# Reshaping a nanobody against a streptococcal helix-turn-helix protein

The target is a helix-turn-helix family protein from Streptococcus, possibly just one domain of it: MDEKKRMQIIAENITHFRKQRGITQKELAKEVGITASTMTDYMKLRSAPSFGVIQKLADYFGVKKSDIDTTFKEESINSLSDAPDLLTQQITNTARKLSPENKKIVLRTSEDLLKEQKNEEETKKKRR

The binder is a 123-residue nanobody, which starts as: QVQLQESGGGLVQAGGSLRLSCAASERTFRLRPMGWFRQAPGREREFLAQIMQVTRGAYYAESVKDRTTISRDNAKNTVYLEMNNLNADDTGIYFCAASEDIDPDERSGFQYWGQGTQVTVSS

Folding the sequences together gives this model.
């Protein structure tokens, strides 16, 4: 999903919940602590709300963050990524972009951390 | 160039239902929220419903929400309006519209309009 389409989904969902509540964009902006200008940027697809603003919107509307930013739903539990948690996935994706030299550093650091951790608990961490 | 074409109007009996279609050019349909309006003789154009492009979230005017459904078929570039339990006050010209804004104002936020299709409700 490209970033522009994600921004459009978010803007459409914010508008949907706002209209169901019967409030203006200005009133909503005040409730979640952003400027009217920032709300306009979201509606014009010039920027996406931060995770903090999405959380405030979800709290205000009484919905989940995934009801506003549906990428949370598409990255969730019914995919083959069930086995790896989200943080492990992020580490893997970042490591792919590293130079061979930096990959060696990450590997050695990970091995050192695993050794330290094995003295306490081990089985859950094999899900790498 | 933006082109919208309504169809499905005509004579309907009171208590009956209508289903209108709006065919849109691919460029118009793909980028925009779409809506339906109507205009009775001697009255101002009235917002009925709108539907979002990606999420397909629908919003309805309070006066018609309990008997009206808007839907869209993105593969056919078509938006539909269904309305049940028609009465004489539903007589008028029905317009399809599109907006460049995600969150258009109901009165002035739609820039692209079809020619309209006449719906007449007989008693």
């Amino acid at each position: 999903m490209d970033e522009k389409k994600r921004m459009q989904i978010i803007a459409e969902n914010i508008t949907h919940f706002r209209k169901q509540r019967g409030i203006t964009q200005k009133e909503l902006a005040k409730e979640v602590g952003i400027t009217a200008s920032t709300m306009t940027d979201y509606m014009k697809l010039r920027s996406a709300p931060s995770f903090g603003v999405i959380q405030k919107l979800a709290d205000y509307f009484g919905v989940k963050k995934s009801d506003i930013d549906t990428t949370f739903k598409e990255e969730s539990i019914n995919s083959l990524s069930d086995a790896p948690d989200l943080l492990t996935q992020q580490i893997t994706n970042t490591a792919r972009k590293l130079s061979p030299e930096n990959k060696k550093i990450v590997l050695r650091t990970s091995e050192d951390l695993l050794k330290e951790q094995k003295n306490e608990e081990e089985t859950k961490k094999k899900r790498r | 160039q933006v082109q919208l074409q309504e169809s499905g109007g005509g004579l309907v009996q009171a208590g009956g239902s209508l289903r209108l279609s709006c065919a849109a050019s691919e460029r118009t349909f793909r980028l925009r929220p779409m809506g339906w309006f109507r205009q009775a003789p001697g009255r101002e154009r009235e917002f009925l419903a709108q539907i979002m492009q990606v999420t397909r979230g629908a919003y309805y005017a309070e006066s018609v929400k309990d008997r009206t459904t808007i839907s869209r078929d993105n593969a056919k570039n078509t938006v539909y309006l269904e309305m049940n339990n028609l009465n004489a006050d539903d007589t008028g010209i029905y317009f399809c519209a599109a907006s460049e804004d995600i969150d258009p104002d109901e009165r002035s936020g739609f820039q692209y309009w079809g020619q309209g299709t006449q719906v007449t409700v007989s008693s």

The site is mostly helical. It runs along the target from Lys5 to Gln20 and takes in Gln25, Met43, Lys44 and the loop residue Leu45. The nanobody, numbered sequentially rather than by an antibody scheme, uses CDR2 to cover the target's Gln8, Ile9 and Glu12, while CDR3 reaches toward Arg18, Gln25 and Lys44.

All structures and binding effects here come from computation, not experiment. Each mutant is built on the incumbent, the best design so far, and compared with it.

## 1. T55Q

T55Q, in CDR2, is predicted to be harmful. The binder's Thr55 rests against the target's Ile9 and Glu12, and hydrogen-bonds to Glu12 through both backbone and side chain. Glutamine keeps only the backbone bond, probably because its amide sits too far out to replace the hydroxyl. New contacts from the binder's Ile102 to the target's Met43 and Leu45 do not compensate, and threonine stays.

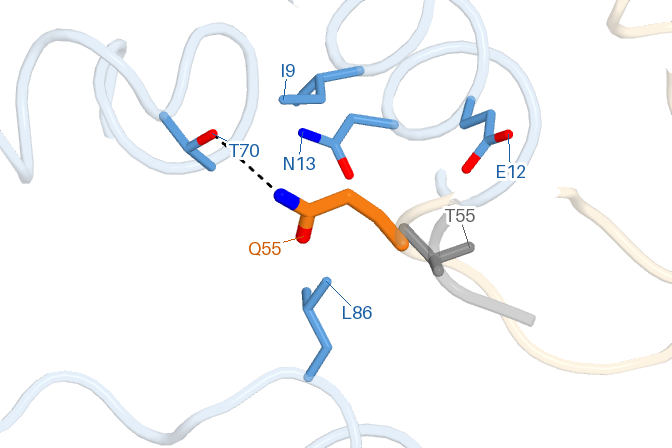
T55Q near the target's Ile9, Glu12 and Asn13, with the old side chain gray, the new one orange and target residues blue. In every panel, a dashed line is a polar contact in that particular model; the text goes by what most predictions agree on, which may be fewer bonds.

## 2. D103H

In CDR3, D103H brings a large predicted loss. The binder's Asp103 lies against the target's Thr15, forms a salt bridge with Arg18 and hydrogen-bonds to Gln25. With histidine, no reliable binding pose emerges. A bulkier, largely neutral ring presumably cannot stand in for a carboxylate beside arginine.

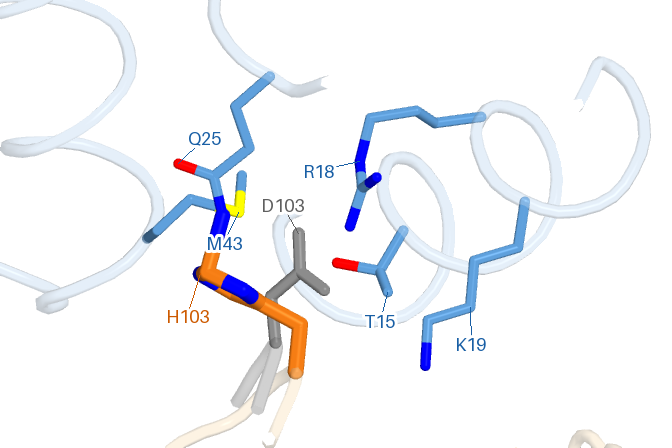
D103H with the target's Thr15, Arg18, Lys19 and Gln25.

## 3. V54L and R56N

With V54L and R56N in CDR2, the modelled interaction gets stronger. Leucine keeps valine's contacts with the target's Gln8, Ile9 and Glu12 and extends to Lys5. The binder's Arg56 only grazes Glu12, and asparagine has no lasting contact. Elsewhere, the binder's Ile102 picks up the target's Leu45. Leucine's longer reach is a plausible cause, though neither swap is tested alone. Both carry forward.

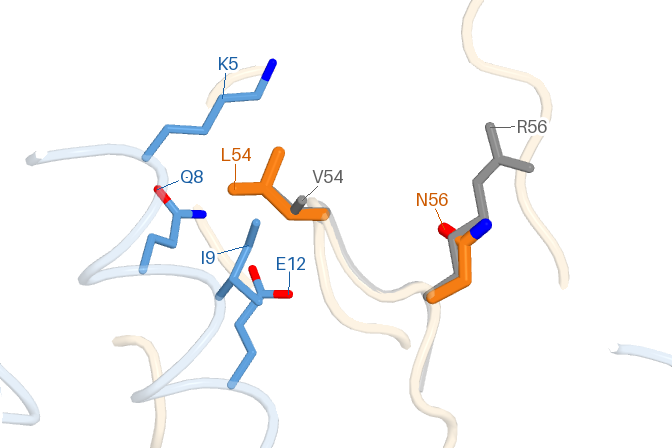
V54L and R56N with the target's Lys5, Gln8, Ile9 and Glu12.

## 4. T55M and Y59R

The CDR2 pair T55M and Y59R is predicted to be very harmful, and the mutant has no dependable pose. Methionine lacks the hydroxyl that Thr55 offers the target's Glu12, while arginine puts a positive charge where Tyr59 leans on the target's Lys19. Either could be responsible, and both are dropped.

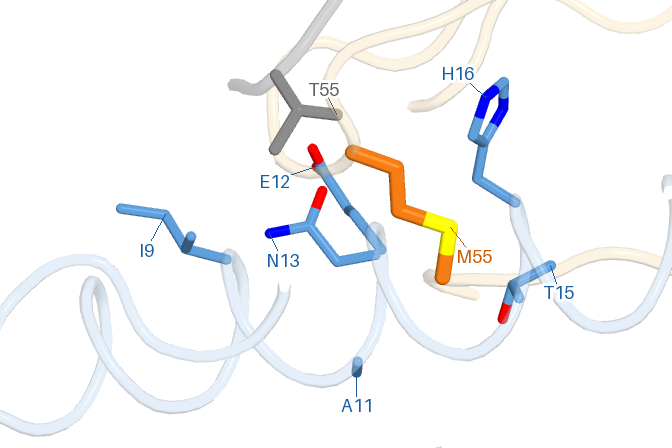
T55M beside the target's Ile9, Glu12, Asn13 and His16.

## 5. M52K and D103E

Combining M52K in CDR2 with D103E makes the modelled interaction much weaker, with no trustworthy pose to inspect. Lysine brings a charge to where Met52 touches the target's Glu12 and Thr15. Glutamate keeps the charge of Asp103, which in the incumbent pairs with the target's Arg18 and Lys19, but its extra methylene may misplace it. The effects cannot be separated, and the incumbent stands.

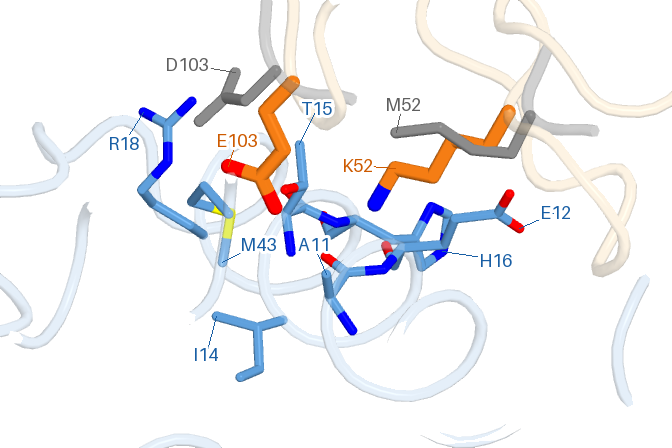
M52K and D103E near the target's Glu12, Thr15 and Arg18.

## 6. Q50A and I102Q

Q50A in CDR2 with I102Q in CDR3 gives a predicted loss. Alanine gives up only a glancing contact with the target's Lys19. The binder's Ile102 sits among the target's Gln8, Ala11, Glu12 and Leu45; glutamine leaves Glu12 for Met43, making a backbone-to-backbone hydrogen bond there.

The pose shifts, drawing the binder's Asp103 more closely against Gln25 but parting Leu54 from the target's Lys5 and Thr55 from Ile9. That loosening of CDR2 may outweigh the new bonds. Neither swap is kept.

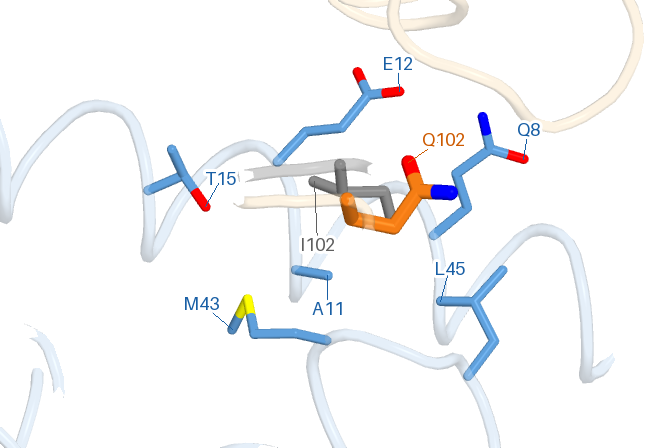
I102Q among the target's Gln8, Ala11, Glu12, Met43 and Leu45.

## 7. M52A

M52A on its own is predicted to be helpful. Alanine still touches the target's Glu12 but no longer reaches Thr15, and the binder's Arg32, in CDR1, now meets the target's Gln8. Removing a long, flexible side chain may let the loops settle better against the helix. This mutant becomes the incumbent.

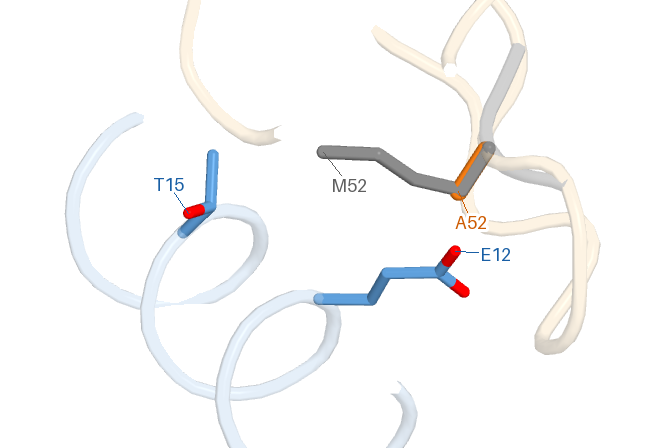
M52A with the target's Glu12 and Thr15.

## 8. L54I and I102W

Together, L54I and I102W produce a large predicted loss. Ile54 makes the same contacts as leucine. Tryptophan, however, abandons the target's Ala11 and Glu12, lying against Gln8, Met43, Lys44 and Leu45 and hydrogen-bonding to the Met43 backbone. The binder's Arg32 also loses Gln8. The indole looks too large for isoleucine's niche, making it the likelier cause, though that is unproven. Both are discarded.

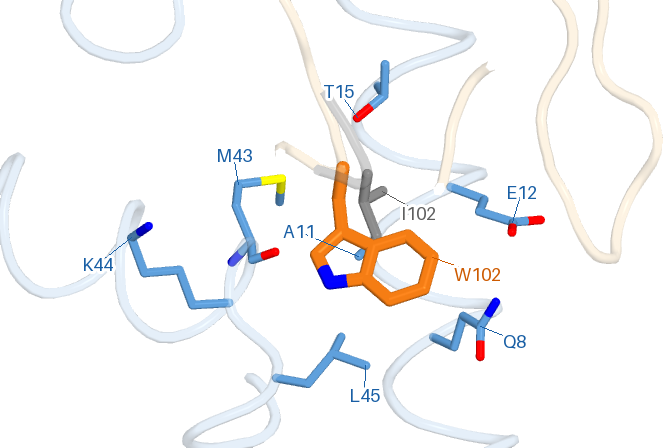
I102W among the target's Gln8, Ala11, Glu12, Met43, Lys44 and Leu45.

## 9. I102L and D103G

The modelled interaction weakens sharply with the neighboring swaps I102L and D103G. Leucine trades the target's Glu12 for Met43 and makes backbone hydrogen bonds to Thr15 and Met43. Glycine reaches the target's Arg18 and Gln25 through its backbone, but the salt bridge is gone.

In the shifted pose, the binder's Leu31 meets the target's Gln8 as Arg32 leaves it, and the binder's Gln50 and Pro104 engage Lys19. These additions apparently cannot repay the lost charge pair, although leucine may contribute to the loss. The incumbent holds.

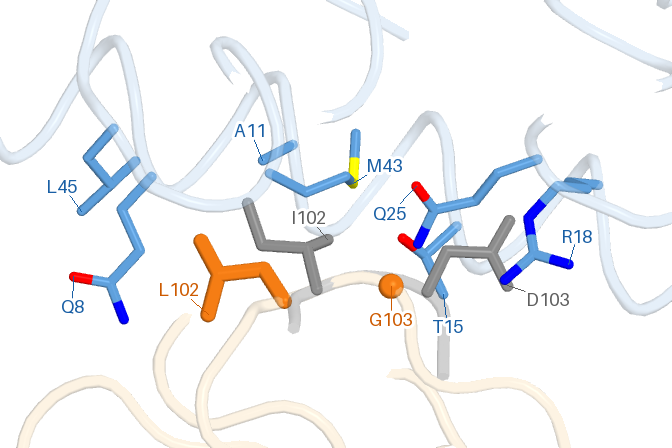
I102L and D103G with the target's Ala11, Thr15, Arg18, Gln25 and Met43.

## 10. Y59F and D101T

Y59F with D101T, in CDR3, is predicted to be harmless, with no clear gain. Phenylalanine lies against the target's Lys19 as tyrosine does, suggesting that the ring suffices. Threonine forfeits the salt bridge from Asp101 to the target's Lys44. Unless the swaps offset each other, that bridge is worth little. The incumbent is retained.

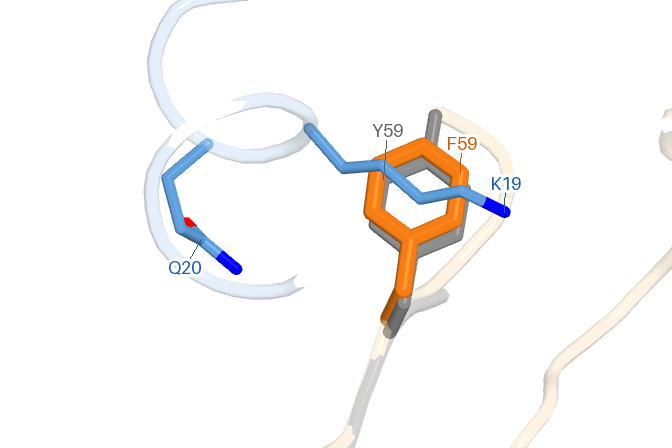
Y59F beside the target's Lys19 and Gln20.

## 11. I102D

The single swap I102D is predicted to be very harmful. Isoleucine's contacts with the target's Gln8, Ala11, Glu12 and Leu45 disappear, and the new carboxylate sits close to that of Glu12. Lost nonpolar packing and like-charge repulsion probably act together, so isoleucine stays.

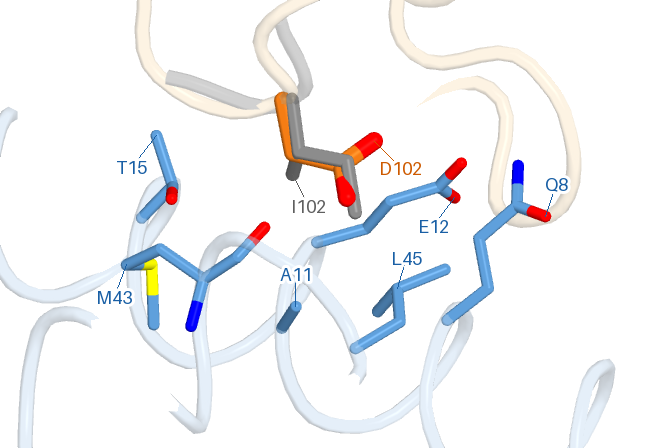
I102D among the target's Gln8, Ala11, Glu12 and Leu45.

## 12. R32K and D103R

R32K in CDR1 plus D103R is a large predicted loss, and no convincing pose results. Lysine preserves the charge where Arg32 touches the target's Gln8. Arginine at the binder's position 103 reverses the charge facing the target's Arg18 and Lys19, making it the stronger suspect. This mutant is set aside.

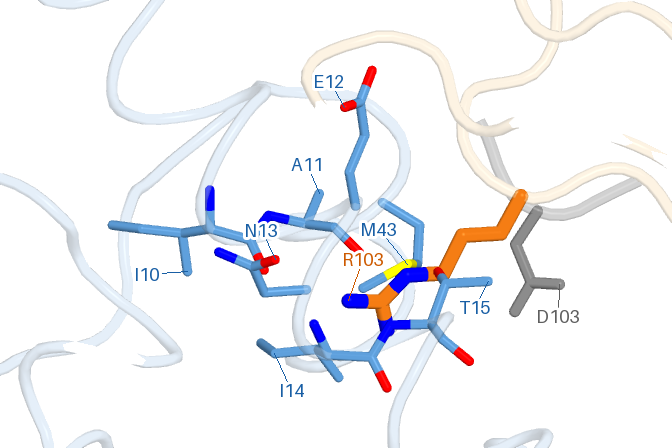
D103R near the target's Ala11, Glu12, Thr15 and Met43.

## 13. F29D and R32K

Pairing F29D with R32K, both in CDR1, yields a predicted gain. Lys32 keeps arginine's contact with the target's Gln8 and adds a hydrogen bond to it. Neither phenylalanine nor aspartate at the binder's position 29 holds a stable target contact, so the contacts reveal no role for that swap. The new bond may explain the gain, but the credit belongs to the pair, and both carry forward. The result also points to D103R as the trouble in the previous mutant.

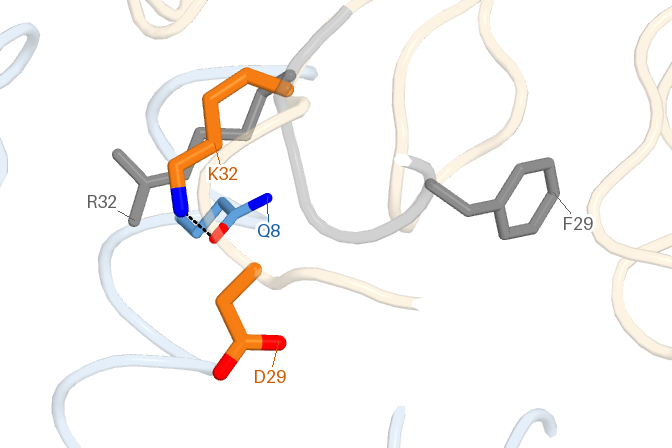
F29D and R32K with the target's Gln8.

## 14. I102V

I102V leaves the modelled interaction essentially unchanged. One carbon shorter, valine keeps the target's Ala11, Glu12 and Leu45 but loses Gln8, and the binder's Lys32 loses its hydrogen bond to Gln8. A compact, branched hydrocarbon seems sufficient here, and the Lys32 bond may be less important than it first looks. The incumbent keeps its place.

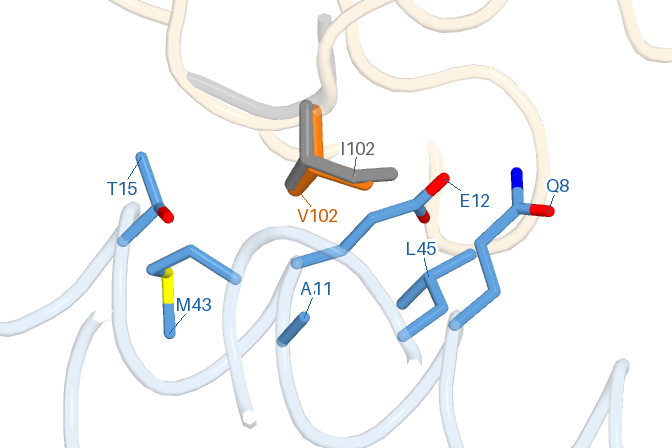
I102V among the target's Gln8, Ala11, Glu12 and Leu45.

## 15. T55R and I102T

With T55R and I102T, the modelled interaction becomes much weaker. Arginine keeps the backbone bond to the target's Glu12 and adds hydrogen bonds to Asn13 and His16, but gives up Ile9 and threonine's side-chain bond to Glu12. Thr102 touches the target's Ala11 and Leu45 and bonds to the Met43 backbone, while losing Gln8 and Glu12.

The binder's Lys32 also loses its bond to Gln8, and Asp103 its salt bridge to Lys19. The new polar bonds seem a poor exchange for the original fit, though neither swap can be singled out. Both are dropped.

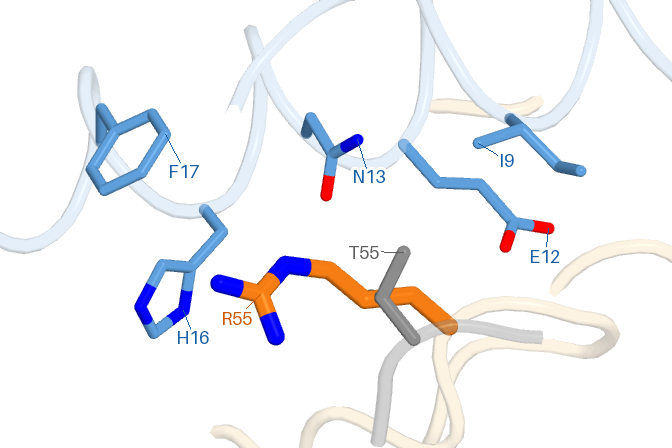
T55R with the target's Ile9, Glu12, Asn13 and His16.

## What this target wants

The best design is mutant 13, carrying F29D, R32K, M52A, V54L and R56N. Its interface is modelled with confidence, and it is predicted to bind far better than the starting nanobody.

Its sequence is: QVQLQESGGGLVQAGGSLRLSCAASERTDRLKPMGWFRQAPGREREFLAQIAQLTNGAYYAESVKDRTTISRDNAKNTVYLEMNNLNADDTGIYFCAASEDIDPDERSGFQYWGQGTQVTVSS

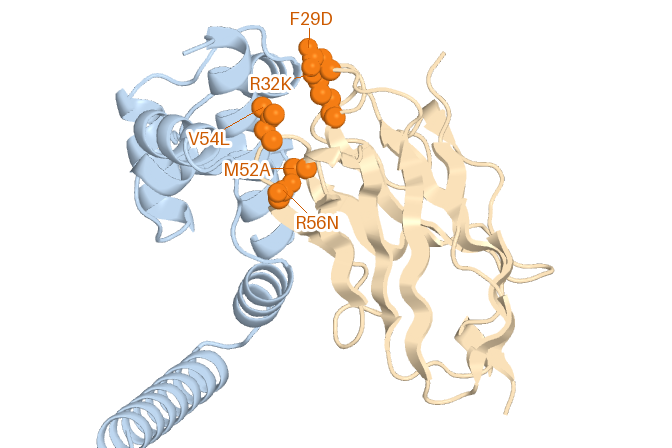
The final complex, with the target pale blue, the binder pale orange and side chains that differ from the start as orange spheres.

The predictions favor a close-fitting CDR2 around the target's Glu12, which takes backbone hydrogen bonds from the binder's Gln53, Leu54 and Thr55. Alanine beats methionine at binder position 52, and threonine's short hydroxyl-bearing side chain suits 55. Leucine at 54, reaching the target's Lys5, and lysine at 32, joining Gln53 in bonding to the target's Gln8, each come from a favorable pair of swaps.

In CDR3, they favor isoleucine or valine at 102, against the target's Ala11, Glu12 and Leu45, and aspartate at 103, facing Arg18, Lys19 and Gln25. The binder's Tyr59 hydroxyl and Asp101 salt bridge appear dispensable, at least when removed together.

The changes to avoid are longer side chains at binder position 55, an acid at 102 and replacement of Asp103. Bulky or polar residues at 102 also look unfavorable, though that evidence comes mostly from paired swaps. On this surface, extra hydrogen bonds repeatedly accompany predicted losses when the core contacts are disturbed.